Client: The target is the bacterial large ribosomal subunit protein uL29: MKEIKDLNLKELKKLNDLDEKALKAELSTSAKNLYVLSMKKEVGELKQTHLIKALRRYIAQVKTVANSKGLNIG

The starting antibody Fv, numbered sequentially along each chain, is: VH: EVQLVESGGGLVQPGGSLRLSCAASGFTLSNYSIHWVRQAPGKGLEWVAEFSQYLDAAYYADSVKGRFTISADTSKNTAYLQMNSLRAEDTAVYYCAREDDSDDSSGDYFFFAYWGQGTLVTVSS VL: DIQMTQSPSSLSASVGDRVTITCRASQSVASVLAWYQQKPGKAPKLLIYSASNLQSGVPSRFSGSRSGTDFTLTISSLQPEDFATYYCQQNLFRPLTFGQGTKVEIK

Computed backbone of the complex, before any changes:
Amino acid sequence: MKEIKDLNLKELKKLNDLDEKALKAELSTSAKNLYVLSMKKEVGELKQTHLIKALRRYIAQVKTVANSKGLNIG
Amino acid sequence: EVQLVESGGGLVQPGGSLRLSCAASGFTLSNYSIHWVRQAPGKGLEWVAEFSQYLDAAYYADSVKGRFTISADTSKNTAYLQMNSLRAEDTAVYYCAREDDSDDSSGDYFFFAYWGQGTLVTVSS
Amino acid sequence: DIQMTQSPSSLSASVGDRVTITCRASQSVASVLAWYQQKPGKAPKLLIYSASNLQSGVPSRFSGSRSGTDFTLTISSLQPEDFATYYCQQNLFRPLTFGQGTKVEIK
């Protein structure tokens, strides 16, 4: 994970178009990325610490969209 | 101590341009999203723009999109709002604000704990 | 866009009164909602973040709560320094949006 654009974060309009399978995939991918970046931060190897904040907000966005659709994705 | 200081406000005619500055001290600008929020006289707060060095992206309210450009100069620790094609309805006090979140990842905490004092932009003939 | 509908737009109250201000989001914003106090000629001041968390240095008479898309700010015993305008704000989705404000005036 080298740059913020590599995270492929989607805006609300696009998230609203995703089905359950796609929303689950977004959550799973973002959670894995957050875990990896968090571990790098703890050992002092993360240069782009701002990515952690961006991912936390994105995960909250994905969960909120899923909940508004009545989906339980994790 | 964390401080944000806006400057560059003034009187300008419709169709004119103005550049606002938000000088940050006590923190490194590139570690935070900086927002511009405006308040027309006697009116409520309106979000205008965000510069996220986290996302390497700028975001705008529809009312200003295409006319305003947000940027930052990390060597000066300063954010800017370039305002072009100004209209009377752009008359407002313009605040810059730092977006904060919780230091622990226990929740989705995004809020503006630090604001500048504001700078007045008046657009009138 | 997410609309934040704040009510009432103004209210009159006496020192010592319990004051309740509500804010409804047009769709879920989870708990990513802040409350601000603003006095004339001053920048907004953060009171509550994440719907219910009290900002450091804010008196405990202020509290916030969430029920679905409805959010409430409560001042348990109004003090003279609490006469101000209050705003809610969602900060989960762009564009970020504020409620229209509630002016709390002395009776």
């Amino acid at each position: 994970m080298k740059e913020i654009k590599d995270l492929n974060l989607k805006e609300l309009k696009k998230l609203n178009d995703l089905d359950e399978k796609a929303l689950k995939a977004e959550l799973s991918t973002s959670a894995k990325n957050l875990y990896v970046l968090s571990m790098k931060k703890e050992v002092g190897e993360l240069k782009q610490t701002h990515l952690i904040k961006a991912l936390r907000r994105y995960i909250a966005q994905v969960k909120t969209v899923a909940n508004s659709k009545g989906l339980n994705i994790g | 101590e964390v401080q944000l200081v806006e400057s560059g406000g003034g009187l300008v005619q419709p169709g004119g341009s103005l550049r606002l500055s938000c000088a940050a001290s006590g923190f490194t600008l590139s570690n935070y999203s900086i927002h511009w929020v405006r308040q027309a006289p006697g009116k409520g707060l309106e979000w205008v723009a965000e510069f996220s060095q986290y996302l390497d992206a700028a975001y705008y309210a529809d009312s200003v999109k295409g006319r305003f450009t947000i940027s930052a100069d990390t060597s000066k620790n300063t954010a800017y709002l370039q305002m072009n094609s100004l209209r009377a309805e752009d008359t407002a006090v313009y605040y810059c604000a730092r977006e904060d979140d919780s230091d622990d990842s226990s929740g989705d905490y995004f809020f503006f704990a630090y604001w500048g004092q504001g700078t007045l932009v008046t657009v009138s003939s | 866009d997410i609309q934040m509908t704040q009510s009432p737009s103004s209210l009159s109250a006496s020192v010592g009164d319990r004051v309740t201000i509500t804010c409804r989001a047009s769709q879920s914003v989870a708990s990513v909602l802040a409350w601000y106090q603003q006095k004339p000629g001053k920048a907004p001041k953060l009171l509550i973040y994440s719907a219910s968390n009290l900002q450091s240095g804010v008196p405990s008479r202020f509290s916030g709560s969430r029920s679905g898309t409805d959010f409430t700010l409560t001042i348990s015993s109004l003090q003279p320094e609490d006469f101000a305008t209050y705003y809610c704000q969602q900060n989960l989705f762009r564009p970020l949006t504020f409620g229209q404000g509630t002016k709390v005036e002395i009776k």

Where does it sit?

Consultant: On a mostly helical site. VH meets I4, H50, K53 and R57, while VL's CDR-L3 covers L12, A60, Q61, T64 and V65. Binder residues carry a VH or VL label, and unlabelled ones are the target's. Every structure and effect on binding here is a computational call from a model of the interface, not a measurement.

Client: Is complex formation favoured or disfavoured by VH L55D/VL V32Y?

Consultant: Favoured, the prediction says, and this becomes the current lead. VH D55 in CDR-H2 touches I4 as the leucine does, while the larger VL Y32 in CDR-L1 newly reaches A60. VH D108 also gains a salt bridge to R56. Neither change can be credited alone.

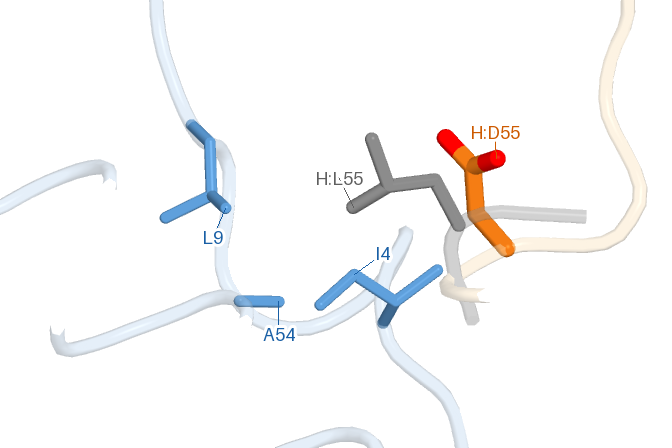
VH L55D near I4, L9 and A54, with the old side chain gray, the new one orange and target residues blue. Each close-up shows one of several predicted models, with close polar atoms joined by dashes; only those that persist from model to model count as bonds in the text.

Client: True or false: with VH D101G/VL F93W, the binder no longer binds as well as the current lead.

Consultant: True; predicted binding is far worse, with no reliable placement. Glycine removes the CDR-H3 carboxylate that pairs with K53. Tryptophan may be too bulky where VL F93 nestles among L12, Q61, T64 and V65.

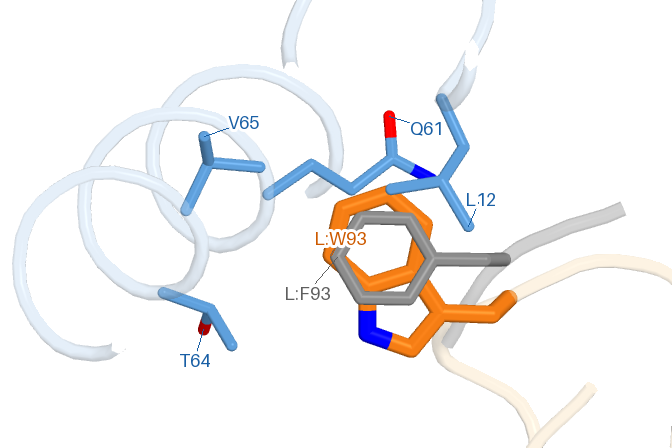
VL F93W with L12, Q61, T64 and V65.

Client: Say what VH Y54Q/VL A30L does to the interaction.

Consultant: It loosens the modelled interaction greatly. VH Q54 still lies against H50 and A54 but lacks the tyrosine's ring and its backbone hydrogen bond to H50. VL position 30 goes from grazing T64 to pressing on A60, and framework residue VL I2 loses L12.

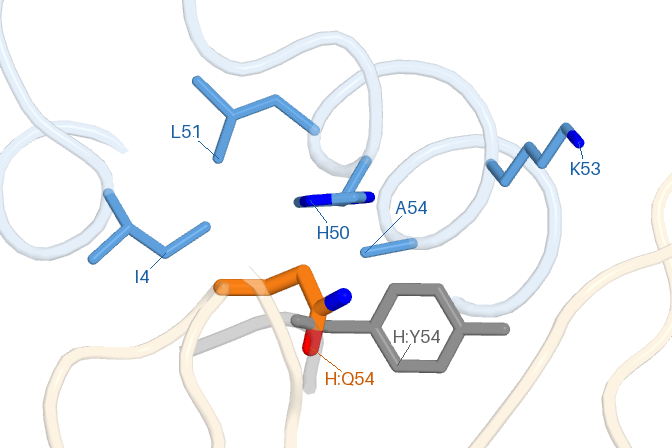
VH Y54Q with I4, H50, L51, K53 and A54.

Client: How does VH D101G/F110V fare against the current lead?

Consultant: It fares worse in the prediction. Glycine gives up the K53 salt bridge, though valine, like the phenylalanine, contacts R57. The binder shifts, and VH loses its hydrogen bond to H50 and salt bridge to R56. Trimming both CDR-H3 side chains probably weakens the hold on this basic patch.

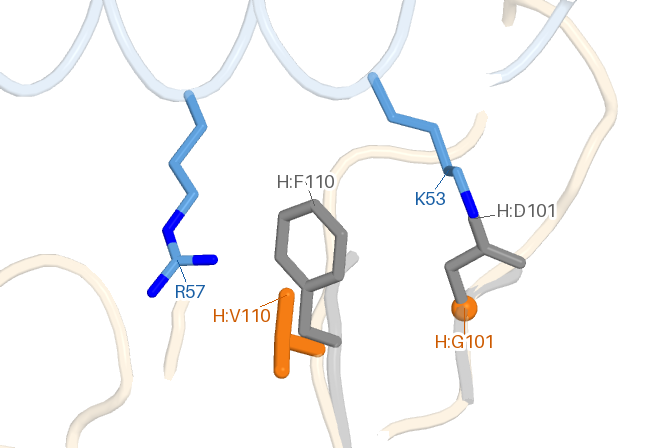
VH D101G/F110V with K53 and R57, the old binder laid onto the new pose.

Client: Does VH D108N/F110S favour or disfavour the complex?

Consultant: It is predicted to disfavour it. Neutral VH N108 only brushes R56, where aspartate forms a salt bridge. VH S110 hydrogen-bonds to R57 instead of laying a ring against it, and VH Y54 loses its bond to H50. These small polar groups seem poor substitutes for charge and surface.

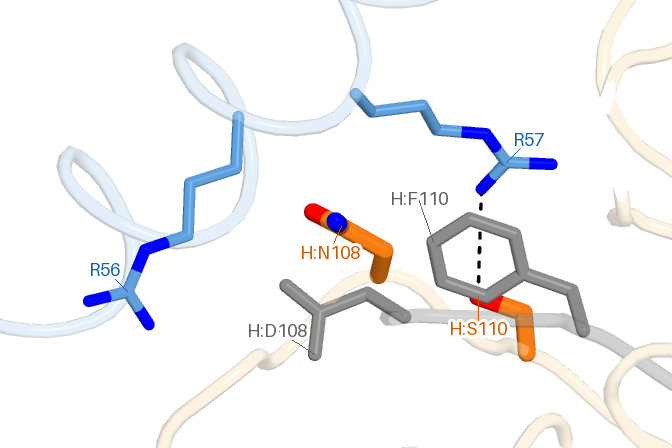
VH D108N/F110S with R56 and R57.

Client: True or false: VH Y54L/VL F93Y binds less well than the current lead.

Consultant: True, and by a wide predicted margin. Leucine removes the ring beside H50 and A54, and tyrosine adds a hydroxyl near hydrophobic L12 and V65. The model cannot settle on an arrangement, so new contacts cannot be read.

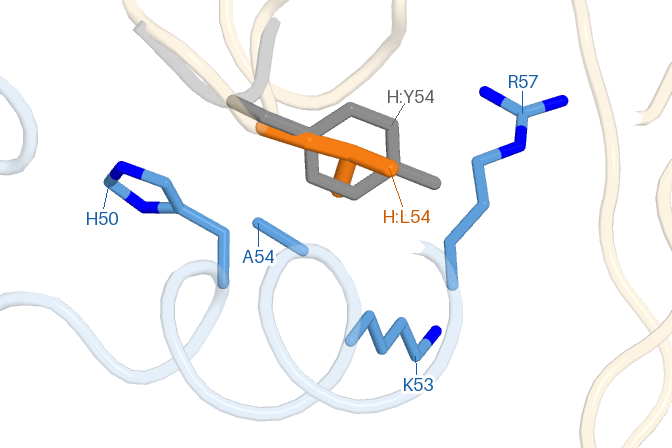
VH Y54L with H50, K53, A54 and R57.

Client: What does VH F110Y/VL L92V do to the interaction?

Consultant: It is expected to loosen it. VH Y110 stays on R57 and adds a hydrogen bond to the K53 backbone, but VH D101 loses its packing against K53. The shorter VL V92 keeps its backbone bond to Q61 and loses T64. The lost packing may outweigh the added bonding.

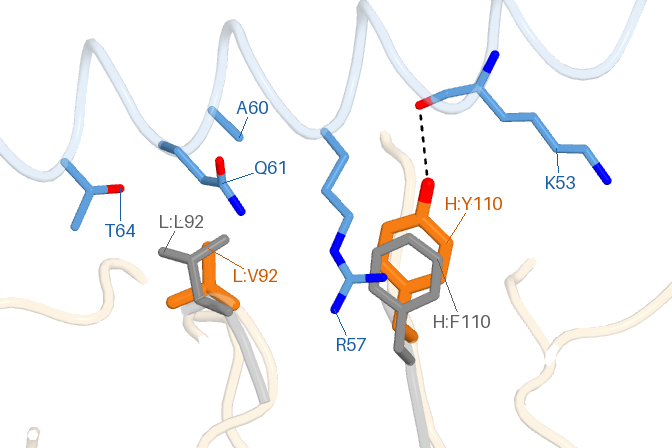
VH F110Y/VL L92V with K53, R57, A60, Q61 and T64.

Client: How does VH Y54F/VL S28P compare?

Consultant: Worse, as modelled. VH F54 keeps H50 and A54 but not the backbone bond to H50. In CDR-L1, VL P28 rests on T64 and S68 without the serine's backbone bond to S68, perhaps because proline has no amide hydrogen. The VH D108 salt bridge also goes.

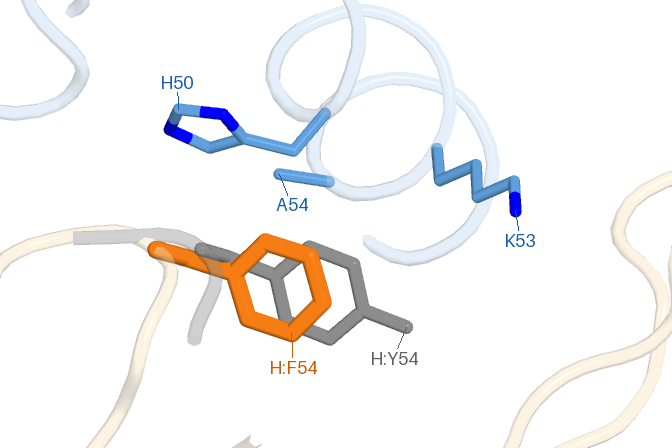
VH Y54F with H50, K53 and A54.

Client: Is the complex favoured or disfavoured by VH Y54F/VL L96I?

Consultant: Disfavoured, according to the model. VH F54 again lacks the H50 bond, VL position 96 loses its faint touch on R57, and VL I2 leaves L12. Two setbacks with phenylalanine suggest tyrosine suits VH position 54, though neither trial isolates it.

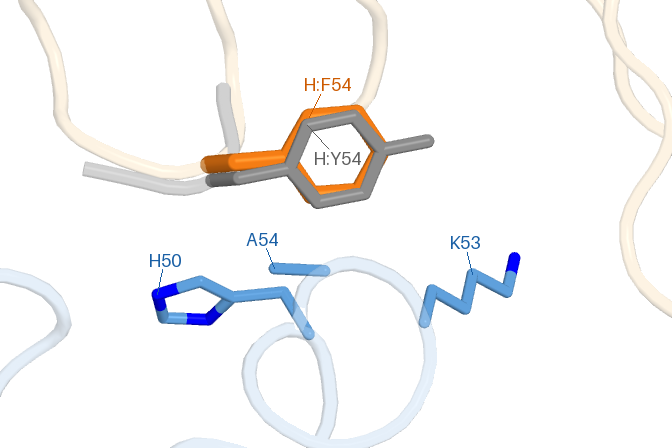
VH Y54F with H50, K53 and A54.

Client: True or false: VH D55E/VL F93T no longer matches the current lead.

Consultant: True; it is predicted to bind less well. The longer VH E55 only skims I4. VL T93 keeps L12 and Q61 but loses T64 and V65, probably being too small to span them. The binder shifts, bringing VH K65 near the like-charged K13.

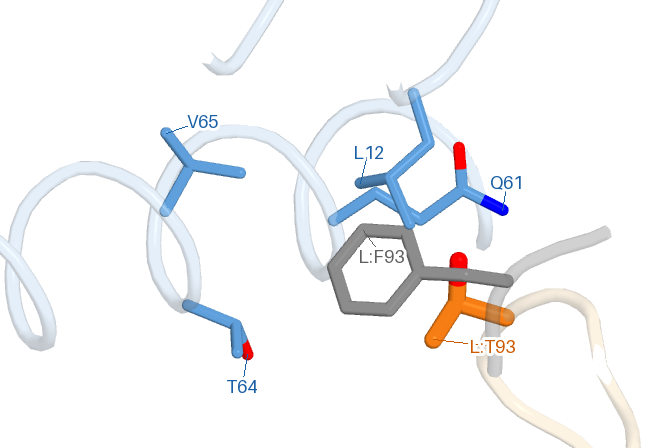
VL F93T with L12, Q61, T64 and V65.

Client: Say what VH D108E/VL L92Y does.

Consultant: It loosens the computed interaction sharply, leaving no trustworthy structure. Glutamate keeps the charge that pairs with R56 but reaches further, and tyrosine may crowd Q61 and T64, where VL L92 fits. Either could be responsible.

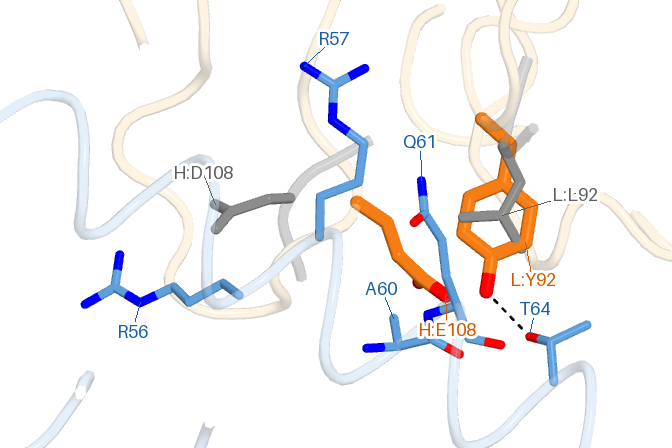
VH D108E/VL L92Y with R56, R57, A60, Q61 and T64.

Client: How does VH Q53Y/VL F93Y fare?

Consultant: Predicted binding is worse. VH Y53 leans on H50, which the glutamine hardly reaches, but neighbouring VH Y54 loses its bond there. VL Y93 gains a hydrogen bond to the Q61 backbone and loses T64, and the R56 salt bridge disappears. Extra contacts evidently need not mean a better fit.

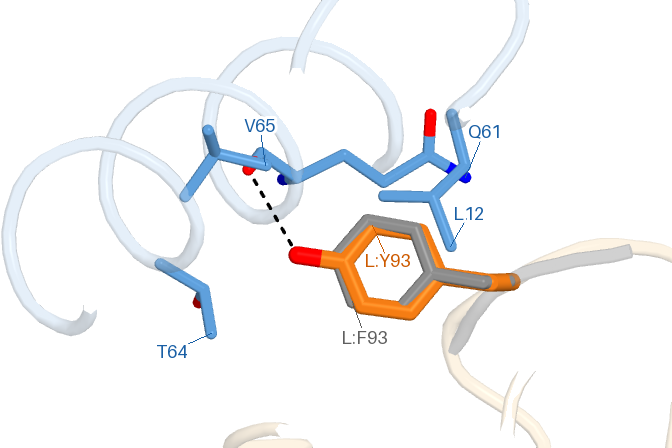
VL F93Y with L12, Q61, T64 and V65.

Client: Is complex formation favoured or disfavoured by VH D108Y/VL A30G?

Consultant: Strongly favoured in the prediction, making this the current lead. VH Y108 trades its salt bridge for packing along K53 and R56, while VH D103 takes over the pairing with R56. A ring suits such long, positively charged side chains, so the loop plausibly gains surface without losing charge pairing. VL G30 grazes T64 as alanine does, though it may also contribute.

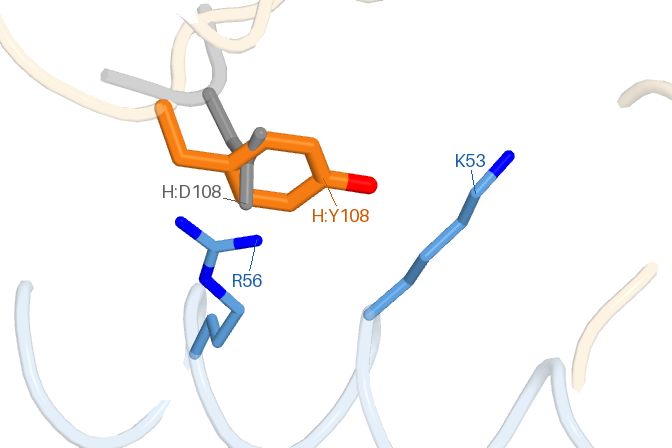
VH D108Y with K53 and R56.

Client: True or false: with VH Y32Q/D55L, binding falls below the current lead's.

Consultant: True, as computed. VH position 32 in CDR-H1 has no lasting target contact either way. The restored VH L55 touches H50 and L51 as well as I4, but the binder shifts. VH Y54 leaves K53 and A54, and VL R94 comes near R57, which may repel it.

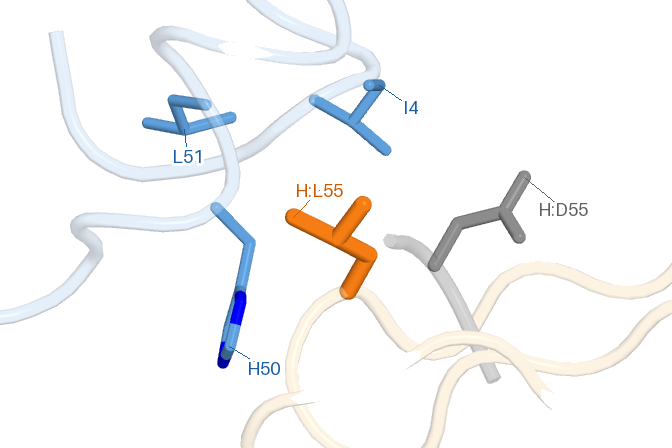
VH D55L with I4, H50 and L51.

Client: What does VH D55E/VL V29F do to the interaction?

Consultant: It is predicted to loosen it greatly. VH E55 still meets I4, and VL F29 merely grazes T64, like the valine. Elsewhere, hydrogen bonds from VH Y54 to H50 and VL Q27 to N16 vanish, and VL R94 nears R57. The bulky ring may distort CDR-L1, but the changed residues' own contacts explain little.

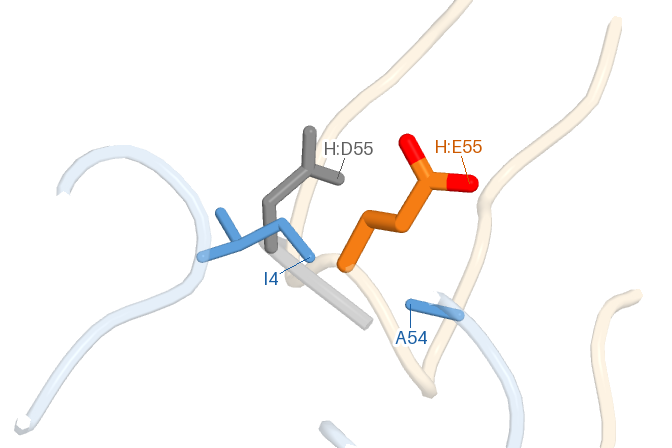
VH D55E with I4 and A54.

Client: How does VL S28N/G30S compare with the current lead?

Consultant: It fares worse in the model. VL position 28 moves from S68 to T64, and VL S30 sits more firmly on T64 than glycine does. VL Q27 loses its bond to N16, so the larger side chains may pull CDR-L1 out of position.

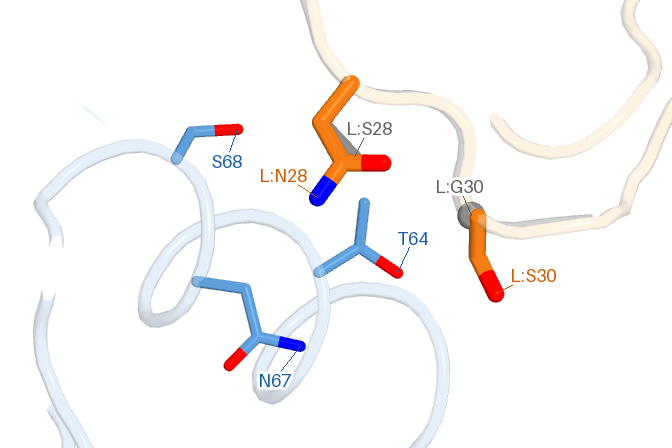
VL S28N/G30S with T64, N67 and S68.

Client: Does VH S33A/S52T favour or disfavour the complex?

Consultant: It is predicted to favour it, and becomes the current lead. VH position 33 stays off the target, while threonine, with its extra methyl, newly contacts H50. VH D55 now touches E3 and hydrogen-bonds to H50 and the I4 backbone. That apparently outweighs VH Y54 losing its H50 bond and its contacts with K53 and A54.

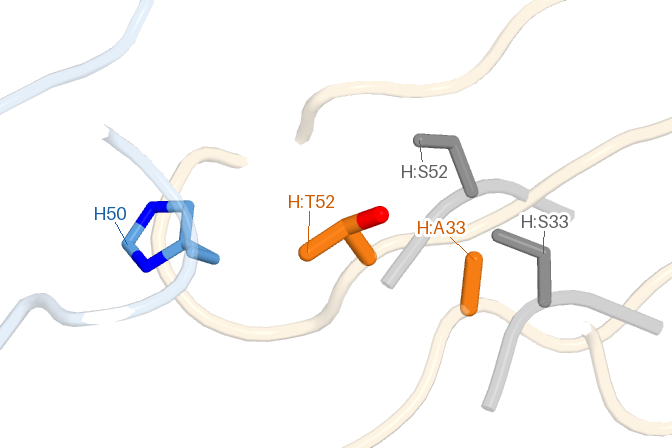
VH S33A/S52T with H50.

Client: True or false: VL Y32F/F93L binds less well than the current lead.

Consultant: True; the prediction is far worse and gives no dependable placement. VL position 32 loses its hydroxyl beside A60, and leucine replaces the ring spanning L12, Q61, T64 and V65. Hydrophobicity alone may not be enough, though the two effects cannot be separated.

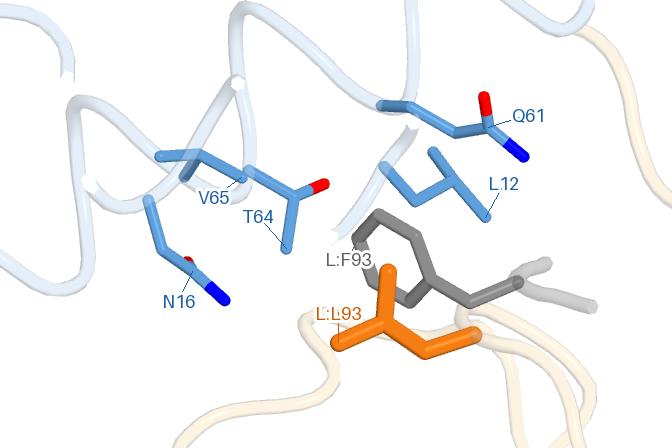
VL F93L with L12, N16, Q61, T64 and V65.

Client: Which design is best overall?

Consultant: The one carrying VH S33A/S52T/L55D/D108Y and VL A30G/V32Y. It is predicted to bind far better than the start, with a confidently modelled interface: VH: EVQLVESGGGLVQPGGSLRLSCAASGFTLSNYAIHWVRQAPGKGLEWVAEFTQYDDAAYYADSVKGRFTISADTSKNTAYLQMNSLRAEDTAVYYCAREDDSDDSSGYYFFFAYWGQGTLVTVSS VL: DIQMTQSPSSLSASVGDRVTITCRASQSVGSYLAWYQQKPGKAPKLLIYSASNLQSGVPSRFSGSRSGTDFTLTISSLQPEDFATYYCQQNLFRPLTFGQGTKVEIK

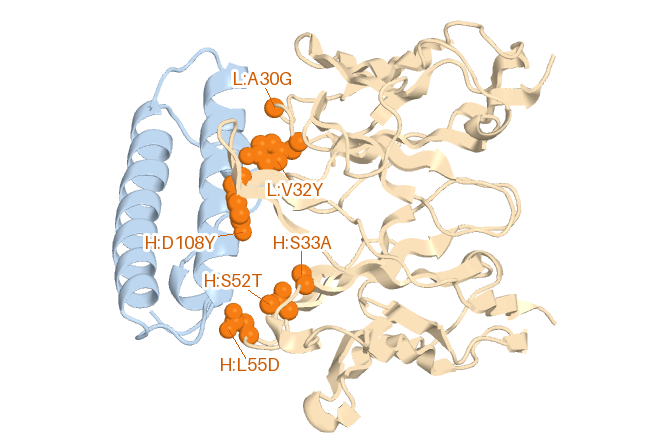
The final complex, target pale blue and binder pale orange, with side chains that differ from the start as orange spheres.

Client: What does this target want from a binder?

Consultant: The predictions favour carboxylates and rings together on the basic patch. VH E99, D101 and D103 pair with R57, K53 and R56 respectively, while VH Y108 lies along K53 and R56, and VH F110 along R57. Around H50 and I4, they favour a compact VH T52, aromatic VH Y54 and short, hydrogen-bonding VH D55.

On the VL side, they favour VL F93 across L12, Q61, T64 and V65, VL L92 against A60, Q61 and T64, and VL Y32 on A60. Small residues at VL positions 28 to 30 accompany the bond from VL Q27 to N16.

Changes come in pairs, so individual blame is uncertain. Still, the predictions argue against replacing VL F93, VL L92, VH Y54 or VH F110, removing the charge of VH D101, lengthening VH D55, or crowding VL positions 28 to 30.